# Designing an antibody Fv against ribosomal protein uS10

Target, small ribosomal subunit protein uS10 from Nitrosopumilus maritimus: MTQTARVKLTSTSLPKLDGVCGEIMGIGKKTGVKVKGPTPLPVKRLHVATRKSPCGNGTETYEKWEMKMHRRIININADDKAIRQLMRLKIPDDVYIELSLT

Starting Fv: VH: EVQLVESGGGLVQPGGSLRLSCAASGFFFKFFFMNWVRQAPGKGLEWVGEILNRYLDATTHYAESVKGRFTISRDDSKNSLYLQMNSLKTEDTAVYYCARFNRSKYIIYTDDGYEDPWGQGTTVTVSS VL: DIVMTQTPLSLSVTPGQPASISCKSSQSLEGPFYKNLLNWVLQKPGQSPQRLIYEASKRSSGVPDRFSGSGSGTDFTLKISRVEAEDVGVYYCMQSKSLATFGQGTKLEIK

Here is the predicted structure of the unmutated complex.
């Protein structure tokens, strides 16, 4: 069975995101498989609402934070060797990886 | 279509053994983590254990209630998941389900579904 | 182990009326990027479990939009805006942040 692994990466840290992307591109070179990307996707904005004051007399105020979530797509023609290396990547806590097979 | 079908349940005396099977179809079984979940009569769902994929060495983890007595294995060439149950107790009486779901660190899915499929279950009865 | 506590354990609802089920976890279920790793699972009478909600608020394919999930951290809620006869069964919350654990279940009945 031939399959393409689509790797979607998301992070608020561009250096860590680009670092992980580089490791994935390196897996392609080591295993001799075709790799397309990294392709940037539109930045996703994450809104986090926190209470600014625990108790205002009769009023609640909220502080809104916006985080920019940078995204990349890498497509890899997967074989067992490449997939094994992908699954064993050491991923920083602030980088999120989704793996899809087609 | 994604399907999971359990088999191998039956009646067994305390101290006996049974081996359950789960046949998988409709997805790339070898990439997915698999789980066993059981439900005692009139009770809620209880996780029994998991097995990771072969790229993570098919590592297994078990609930404390079954550790040392139950062994999960998989055969990726047959798209099959197994549960070997030894030293069975009356408390092990339940419907046993296989299920495909992941933990937060490892998200694996196909583009054809966001399913976490469950099988129909197979009944294990442990009594004298 | 992350302990999941559901309330109520039983719920009897008149058809067409709303229903609400609470699930509390012993630890935060927040994962990367504020994803809450909480699922809602329904077991209809005589059937195997099926996932309704994942990531606290996302409906699985084929789940009617009268089902909605909300919450974050340790407190989660499943709401049914208009209960129908087909909604009877036992609802479980399940966490997937660590080794899976389930709430006790909430039995939904029609009155």
């Amino acid at each position: 069975m031939t399959q393409t692994a689509r790797v979607k990466l998301t992070s608020t840290s561009l250096p860590k995101l680009d670092g992980v992307c580089g490791e994935i591109m390196g897996i392609g070179k080591k295993t001799g498989v075709k790799v397309k990307g990294p392709t940037p996707l539109p930045v996703k904005r994450l809104h986090v609402a926190t209470r600014k004051s625990p108790c205002g007399n009769g009023t609640e105020t909220y502080e809104k934070w916006e985080m920019k979530m940078h995204r990349r797509i890498i497509n890899i023609n997967a074989d067992d060797k490449a997939i094994r290396q992908l699954m064993r990547l050491k991923i920083p806590d602030d980088v999120y990886i989704e793996l899809s097979l087609t | 279509e994604v399907q999971l079908v359990e088999s191998g349940g039956g009646l067994v005396q305390p101290g006996g053994s049974l081996r359950l099977s789960c046949a998988a179809s409709g997805f790339f079984f070898k990439f997915f983590f698999m789980n066993w979940v059981r439900q005692a009569p009139g009770k809620g769902l209880e996780w029994v254990g998991e097995i990771l994929n072969r790229y993570l060495d098919a590592t297994t983890h078990y609930a404390e209630s079954v550790k040392g007595r139950f062994t999960i294995s998989r055969d990726d060439s047959k798209n099959s998941l197994y549960l070997q149950m030894n030293s069975l107790k009356t408390e092990d009486t339940a419907v046993y389900y296989c299920a495909r779901f992941n933990r937060s660190k490892y998200i694996i899915y196909t583009d054809d579904g966001y399913e976490d499929p469950w099988g129909q279950g197979t009944t294990v009865t442990v009594s004298s | 182990d992350i302990v999941m506590t559901q309330t109520p354990l039983s719920l009897s609802v008149t058809p067409g009326q709303p229903a609400s089920i609470s699930c509390k976890s012993s630890q935060s279920l927040e994962g990367p990027f504020y994803k809450n790793l909480l699922n809602w699972v329904l077991q209809k009478p005589g059937q195997s479990p099926q996932r309704l909600i994942y990531e606290a608020s996302k409906r699985s394919s084929g789940v009617p939009d009268r089902f909605s999930g909300s919450g974050s951290g340790t407190d989660f809620t499943l709401k049914i805006s208009r209960v129908e006869a087909e909604d009877v069964g036992v609802y479980y919350c399940m966490q997937s942040k660590s080794l899976a654990t389930f709430g006790q279940g909430t039995k939904l009945e029609i009155k």

Binder residues carry H: or L: for the heavy or light chain, and target residues have no prefix. Numbering is sequential along each chain.

The site spanned a helix and neighboring strands. CDR-H2 met the helix from D80 to R88, CDR-H1 reached Q3 and L101, and CDR-H3 paired with the strand backbone at L99 and L101. CDR-L1 covered the surface around T10, M67, M69 and Y96.

All structures and outcomes here were computed, with no assay behind them.

## Round 1: H:Y55->F + L:P32->L

H:Y55 hydrogen-bonded to D80 and lay against I83, R84 and M87, while L:P32 touched Y96. Relative to the start, the pair seemed to slightly favor complex formation in the prediction. It became the template, the best design so far and the base for further substitutions.

H:F55 stayed on the helix without the D80 hydrogen bond or the M87 contact, and L:L32 reached D94 as well as Y96. The added packing may have outweighed the lost hydroxyl.

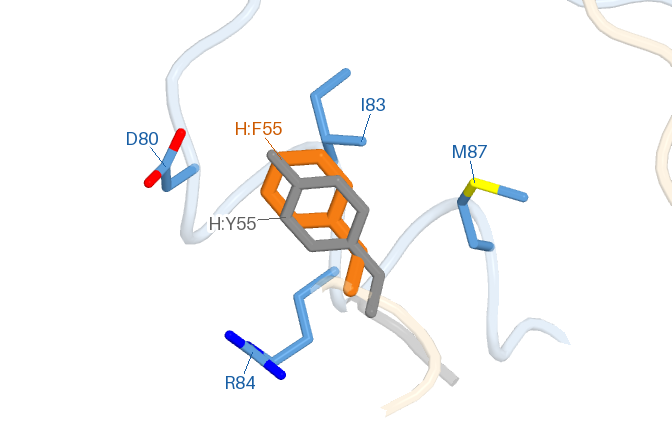
H:Y55->F beside D80, I83, R84 and M87, with the old side chain gray, the new one orange and target residues blue. The close-ups each come from a single predicted structure, whose polar contacts are dashed; the description keeps to bonds found in a majority of the models.

## Round 2: H:N53->I + H:I107->M + L:F33->T

H:N53 touched M87, H:I107 met Y96 and the L99 backbone, and L:F33 covered T10, S11, M69 and Y96. Under these substitutions, predicted affinity moved sharply downward. The complex could not be modelled reliably, so contacts offered no explanation.

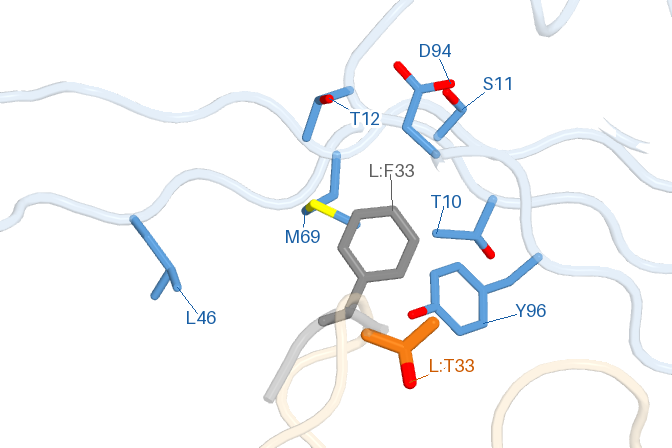
L:F33->T with T10, S11, M69 and Y96.

## Round 3: H:F31->Y + H:F55->Y + L:L99->W

H:F31 rested on Q3, I83 and L101, H:F55 sat on the helix, and L:L99 had no lasting contact. For this variant, computed affinity held steady, and the template was kept.

The tyrosines hydrogen-bonded to Q3 and D80 respectively, while L:W99 stayed off the target. Such bonds may only have repaid the cost of taking hydroxyls out of water.

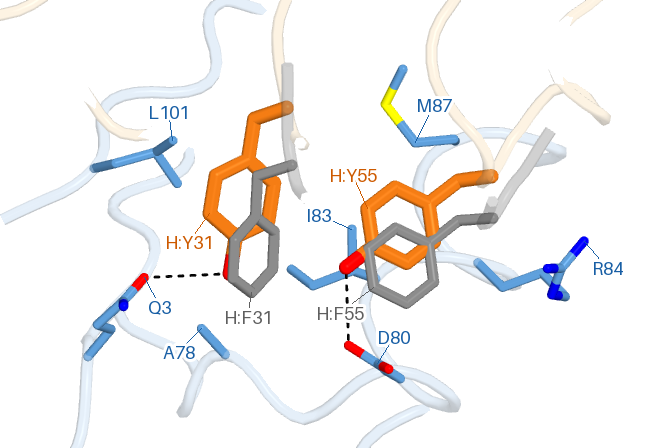
H:F55->Y and H:F31->Y with Q3, D80, I83 and L101.

## Round 4: H:F28->A + H:F31->Q + H:I107->V

H:F28 touched Q3, H:F31 bridged Q3, I83 and L101, and H:I107 met Y96 and L99. The computed verdict was a loss.

H:A28 lost contact, H:Q31 kept only L101, and H:V107 merely grazed its partners. Thinner packing at three places at once probably added up.

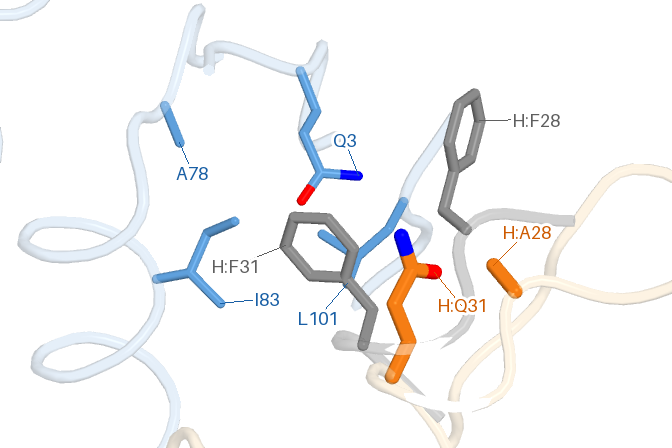
H:F31->Q and H:F28->A with Q3, I83 and L101.

## Round 5: H:F28->H + H:F31->N

Both phenylalanines touched Q3, and H:F31 also reached I83 and L101. With this pair, the binder was expected to bind about as tightly, and the template stood.

H:H28 made no stable contact, while H:N31 hydrogen-bonded to Q3 and kept L101. This edge of the site apparently tolerated polar side chains.

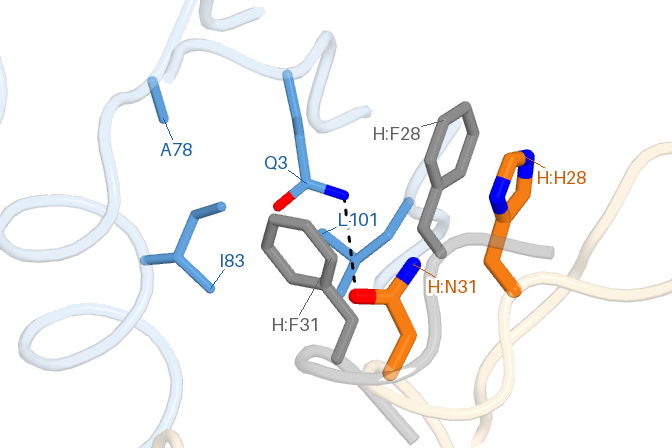
H:F31->N and H:F28->H with Q3, I83 and L101.

## Round 6: H:F28->S + L:Y34->F

H:F28 touched Q3, and L:Y34 lay on L46, V48 and M67. Relative to the template, the pair seemed to leave modelled complex formation unaffected and was not kept.

H:S28 left the target, while L:F34 held all three partners. That hydrophobic patch appeared not to need the hydroxyl.

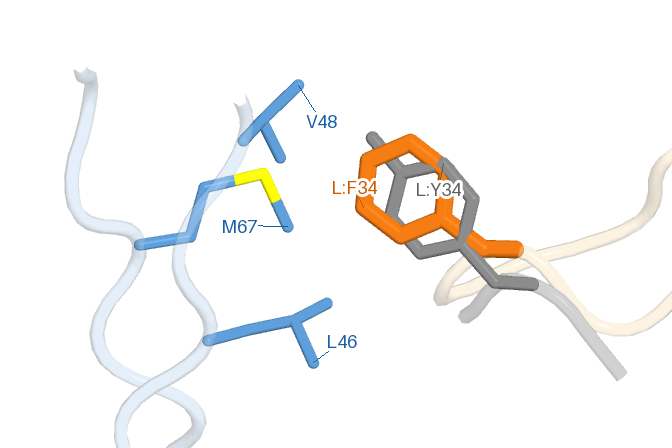
L:Y34->F with L46, V48 and M67.

## Round 7: H:F31->S + L:F33->S

H:F31 contacted Q3, I83 and L101, and L:F33 contacted T10, S11, M69 and Y96. Under the two serines, predicted affinity moved downward.

H:S31 only hydrogen-bonded to Q3, and L:S33 touched T10 and bonded to E98. These small polar contacts probably could not replace the surface that two rings had covered.

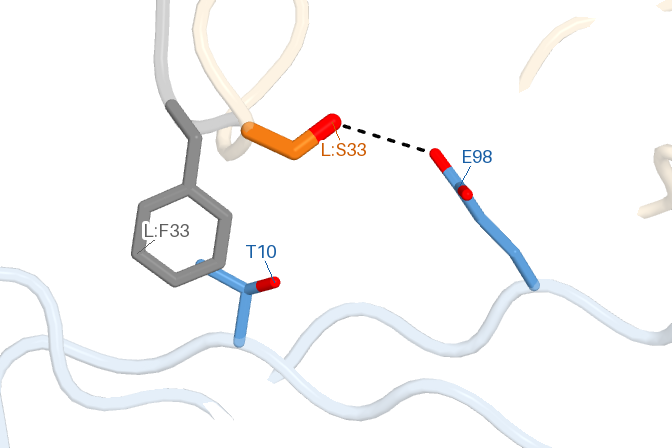
L:F33->S with T10 and E98, the old binder overlaid on the new pose.

## Round 8: H:R54->K + L:L32->P

H:R54 formed a salt bridge with D80 and a backbone hydrogen bond to R84, while L:L32 touched D94 and Y96. For this variant, predicted affinity declined slightly.

H:K54 preserved both interactions, but L:P32 lost D94. Proline's shorter reach may have contributed, though it was not tested alone.

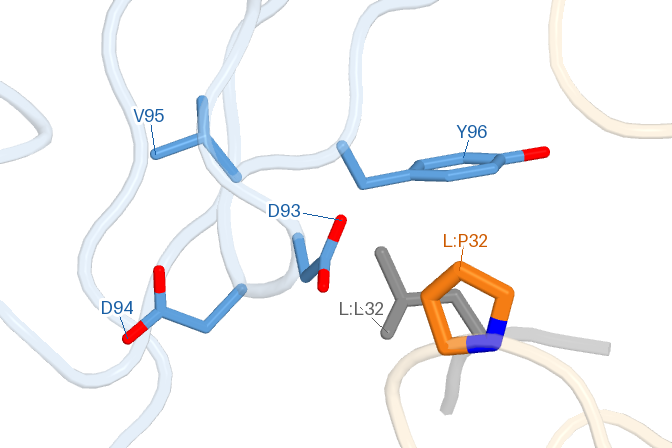
L:L32->P with D93, D94, V95 and Y96.

## Round 9: H:R54->K + H:Y109->V + L:Y34->F

H:R54 paired with D80, and L:Y34 covered L46, V48 and M67. H:Y109 lay over E98 and S100, its backbone bonded to L99 and L101. The computed verdict was a large gain, and this variant became the template.

H:K54 and L:F34 kept the old contacts, but CDR-H3 rearranged. H:V109 settled against M87, L99 and L101, H:I107 reached M87 and I91, and the backbone pairing now ran through H:I108 and H:T110. A closer match between hydrophobic surfaces plausibly helped, although no substitution was isolated.

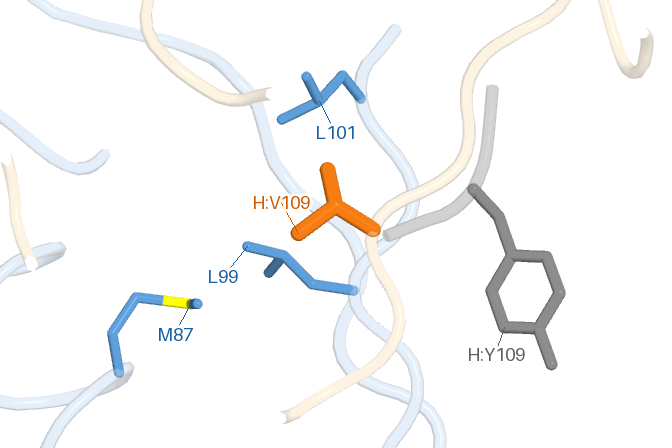
H:Y109->V with M87, L99 and L101, the old binder overlaid on the new pose.

## Round 10: H:I107->F + H:I108->G + L:L32->Y

H:I107 touched M87, I91, I97 and E98, H:I108 touched Y96 and E98, and L:L32 met D93, D94 and Y96. With these substitutions, the binder was expected to bind far less tightly.

H:F107 traded I91 for L86 and L99, H:G108 kept only its backbone bond to L99, and L:Y32 lost D94. Glycine may have loosened the paired strand, or the larger rings may have fitted poorly.

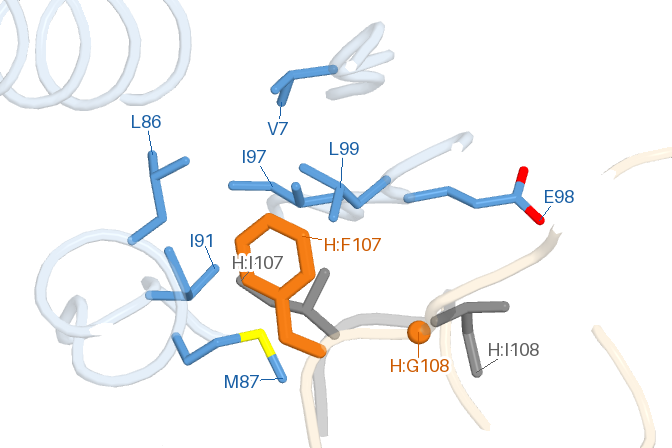
H:I107->F and H:I108->G with L86, M87, I91, I97, E98 and L99.

## Round 11: H:K30->D + H:D57->N + H:V109->K

Salt bridges linked H:K30 to D80 and H:D57 to R84 and R88, while H:V109 sat among M87, L99 and L101. Relative to the template, the trio seemed to strongly disfavor modelled complex formation.

H:D30 lost contact, H:N57 kept just a hydrogen bond to R88, and H:K109 turned to pair with E98. One new salt bridge probably could not offset the lost ones and the vacated hydrophobic patch.

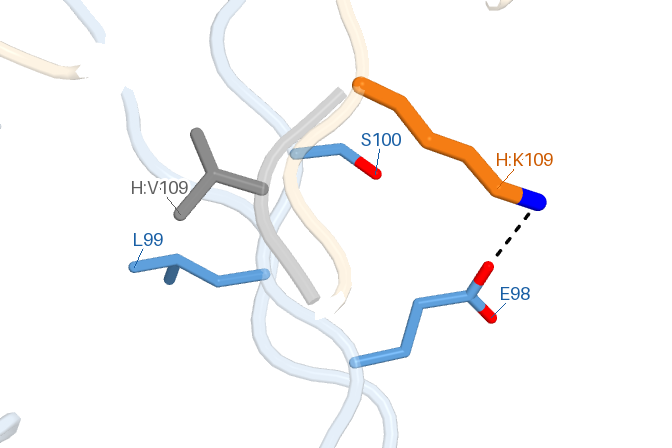
H:V109->K with E98, L99 and S100, the old binder overlaid on the new pose.

## Round 12: H:F28->T + L:F34->G

H:F28 touched Q3 and L101, and L:F34 covered L46, V48 and M67. Under this pair, computed affinity moved downward.

H:T28 only brushed Q3, and L:G34 left its patch bare. Since earlier replacements of H:F28 had been tolerated, the missing light-chain ring was the likelier cause.

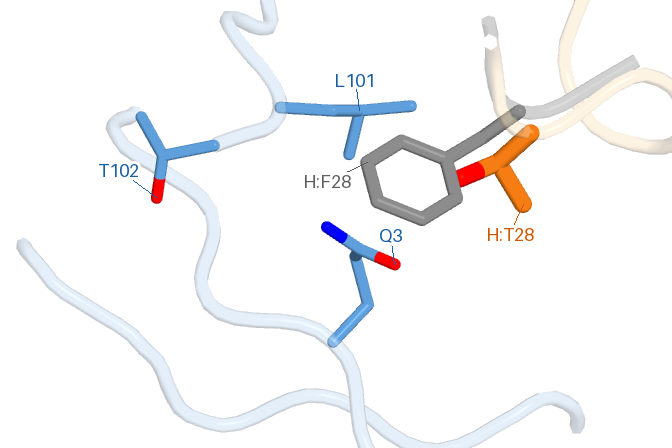
H:F28->T with Q3, L101 and T102.

## Round 13: H:F28->H + H:L56->A + L:F33->L

H:F28 touched Q3 and L101, H:L56 touched M87, and L:F33 spanned T10 to T12, M69 and Y96. For this variant, predicted affinity declined.

H:H28 hydrogen-bonded to Q3, but H:A56 fell short of M87 and L:L33 lost T12 and M69. Reduced packing at either spot could account for the decline.

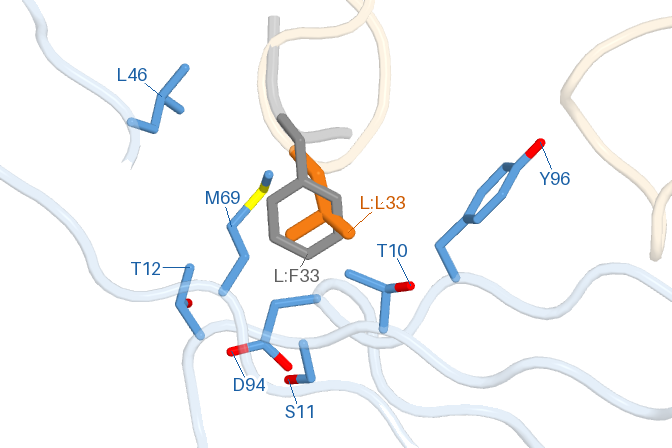
L:F33->L with T10, S11, T12, M69 and Y96.

## Round 14: H:T110->V + H:Y114->R + L:L32->P

H:T110 hydrogen-bonded to S100 and paired with L99 and L101, H:Y114 had no stable partner, and L:L32 touched D93, D94 and Y96. The computed verdict was neutral, leaving the template in place.

H:V110 kept the backbone pairing without the S100 bond, H:R114 formed a salt bridge with E98, and L:P32 lost Y96. Gains and losses may have cancelled.

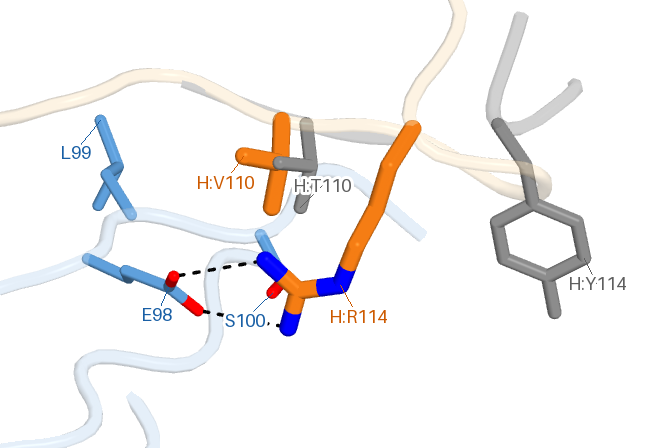
H:T110->V and H:Y114->R with E98, L99 and S100.

## Round 15: H:F31->Y + H:T110->V + H:D112->E

H:F31 touched Q3, I83 and L101, H:T110 bonded to L99, S100 and L101, and H:D112 grazed L101. With these substitutions, the binder was expected to bind about as tightly, so none was kept.

H:Y31 added hydrogen bonds to Q3 and the A78 backbone, H:V110 remained bonded only to L99, and H:E112 had no lasting contact. The variant seemingly exchanged one set of polar bonds for another.

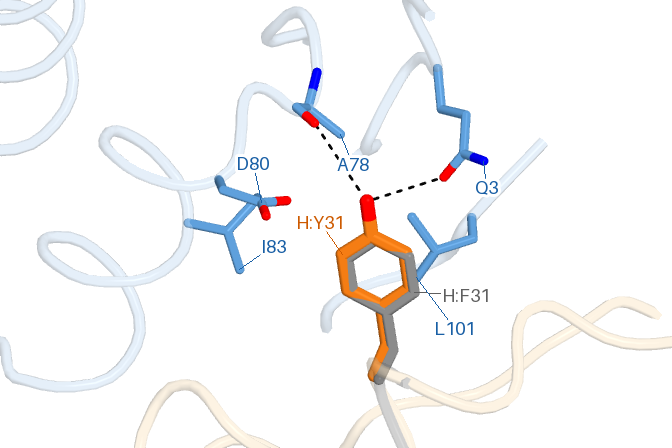
H:F31->Y with Q3, A78, I83 and L101.

## Round 16: H:N53->V + L:L32->K

H:N53 grazed M87, and L:L32 lay against D93, D94 and Y96. Relative to the template, the pair was predicted to strongly disfavor complex formation.

H:V53 still only brushed M87, while L:K32 bonded to the backbone of P92, D93 and V95 but lost Y96. H:K54 lost its links to D80 and R84, and H:K30 came near the similarly charged R84. Disturbed charge pairing at the helix was a plausible cause, and either substitution could have triggered it.

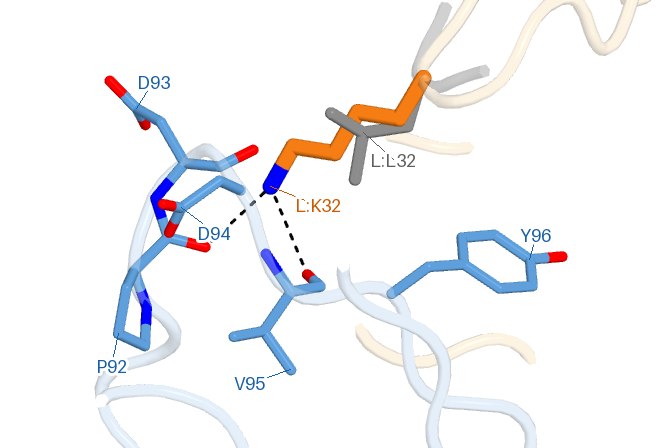
L:L32->K with P92, D93, V95 and Y96.

## Round 17: H:I108->K + L:F33->H

H:I108 touched Y96 and E98 and paired with L99, while L:F33 spanned T10 to T12, M69 and Y96. Under this pair, predicted affinity moved upward, and the variant became the template.

H:K108 kept the L99 backbone bond and lay against E98. L:H33 retained T10 and M69 and hydrogen-bonded to both the side chain and backbone of D94. A ring able to form hydrogen bonds and a positive charge near E98 may each have suited this acidic stretch.

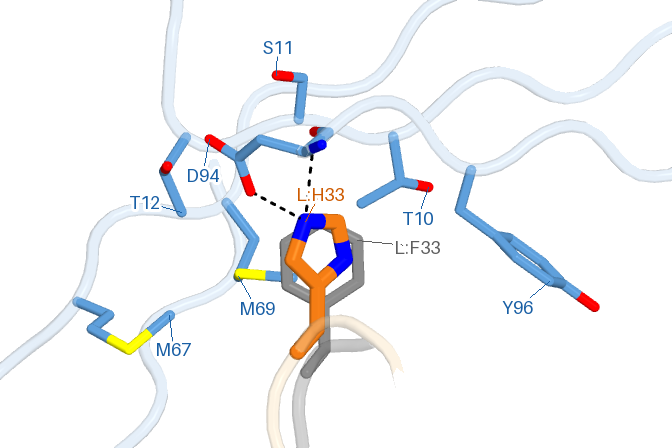
L:F33->H with T10, M69, D94 and Y96.

## Round 18: L:H33->F + L:A100->P

L:H33 touched T10 and M69 and bonded to D94, whereas L:A100 had no stable contact. For this variant, computed affinity held steady, and the template was retained.

L:F33 exchanged the D94 bonds for contact with S11 and T12, and L:P100 stayed off the target. The two rings thus looked interchangeable, which pointed to H:K108 for the previous gain, provided the proline was neutral.

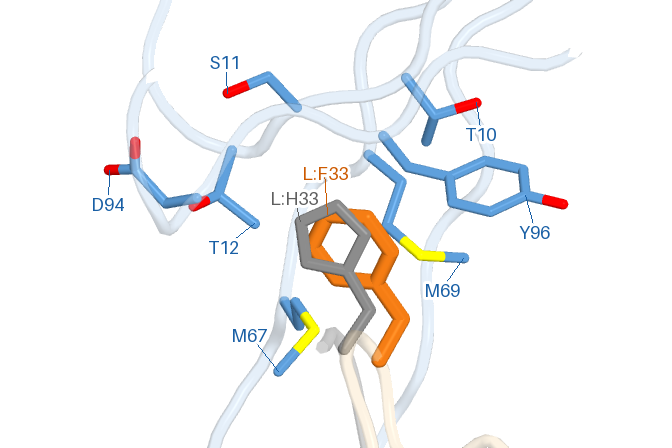
L:H33->F with T10, S11, T12, M69 and D94.

## The final design

The best design came from round 17: VH: EVQLVESGGGLVQPGGSLRLSCAASGFFFKFFFMNWVRQAPGKGLEWVGEILNKFLDATTHYAESVKGRFTISRDDSKNSLYLQMNSLKTEDTAVYYCARFNRSKYIKVTDDGYEDPWGQGTTVTVSS VL: DIVMTQTPLSLSVTPGQPASISCKSSQSLEGLHFKNLLNWVLQKPGQSPQRLIYEASKRSSGVPDRFSGSGSGTDFTLKISRVEAEDVGVYYCMQSKSLATFGQGTKLEIK

It carried H:R54->K + H:Y55->F + H:I108->K + H:Y109->V + L:P32->L + L:F33->H + L:Y34->F. Its interface was modelled with confidence, and it was predicted to bind far better than the start.

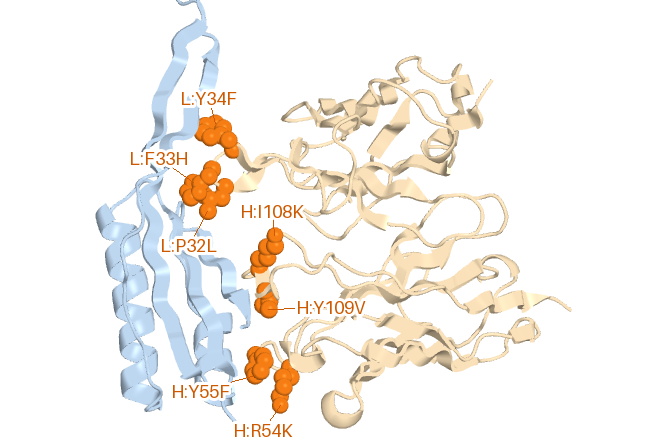
The final complex, with the target pale blue, the binder pale orange and side chains that differ from the start as orange spheres.

## What this target wants

The predictions favored a CDR-H3 that paired its backbone with L99 and L101 while placing aliphatic side chains, H:I107 and H:V109, against M87, I91, I97, L99 and L101. Between them, lysine at H:108 suited the neighboring E98. On the helix, they favored hydrophobic H:F55 and H:L56 flanked by complementary charges, with H:K30 and H:K54 facing D80 and H:D57 facing R84 and R88.

In CDR-L1, the preferred set was leucine at L:32, histidine or phenylalanine at L:33, and an aromatic ring at L:34 over V48 and M67. H:28 and H:31 were more permissive, though extra hydrogen bonds there brought no evident gain.

Changes to avoid, each seen only in combination, were β-branched residues at H:53, loss of the ring at L:33 or L:34, glycine at H:108, lysine at H:109 or L:32, and removal of the salt bridges to the helix.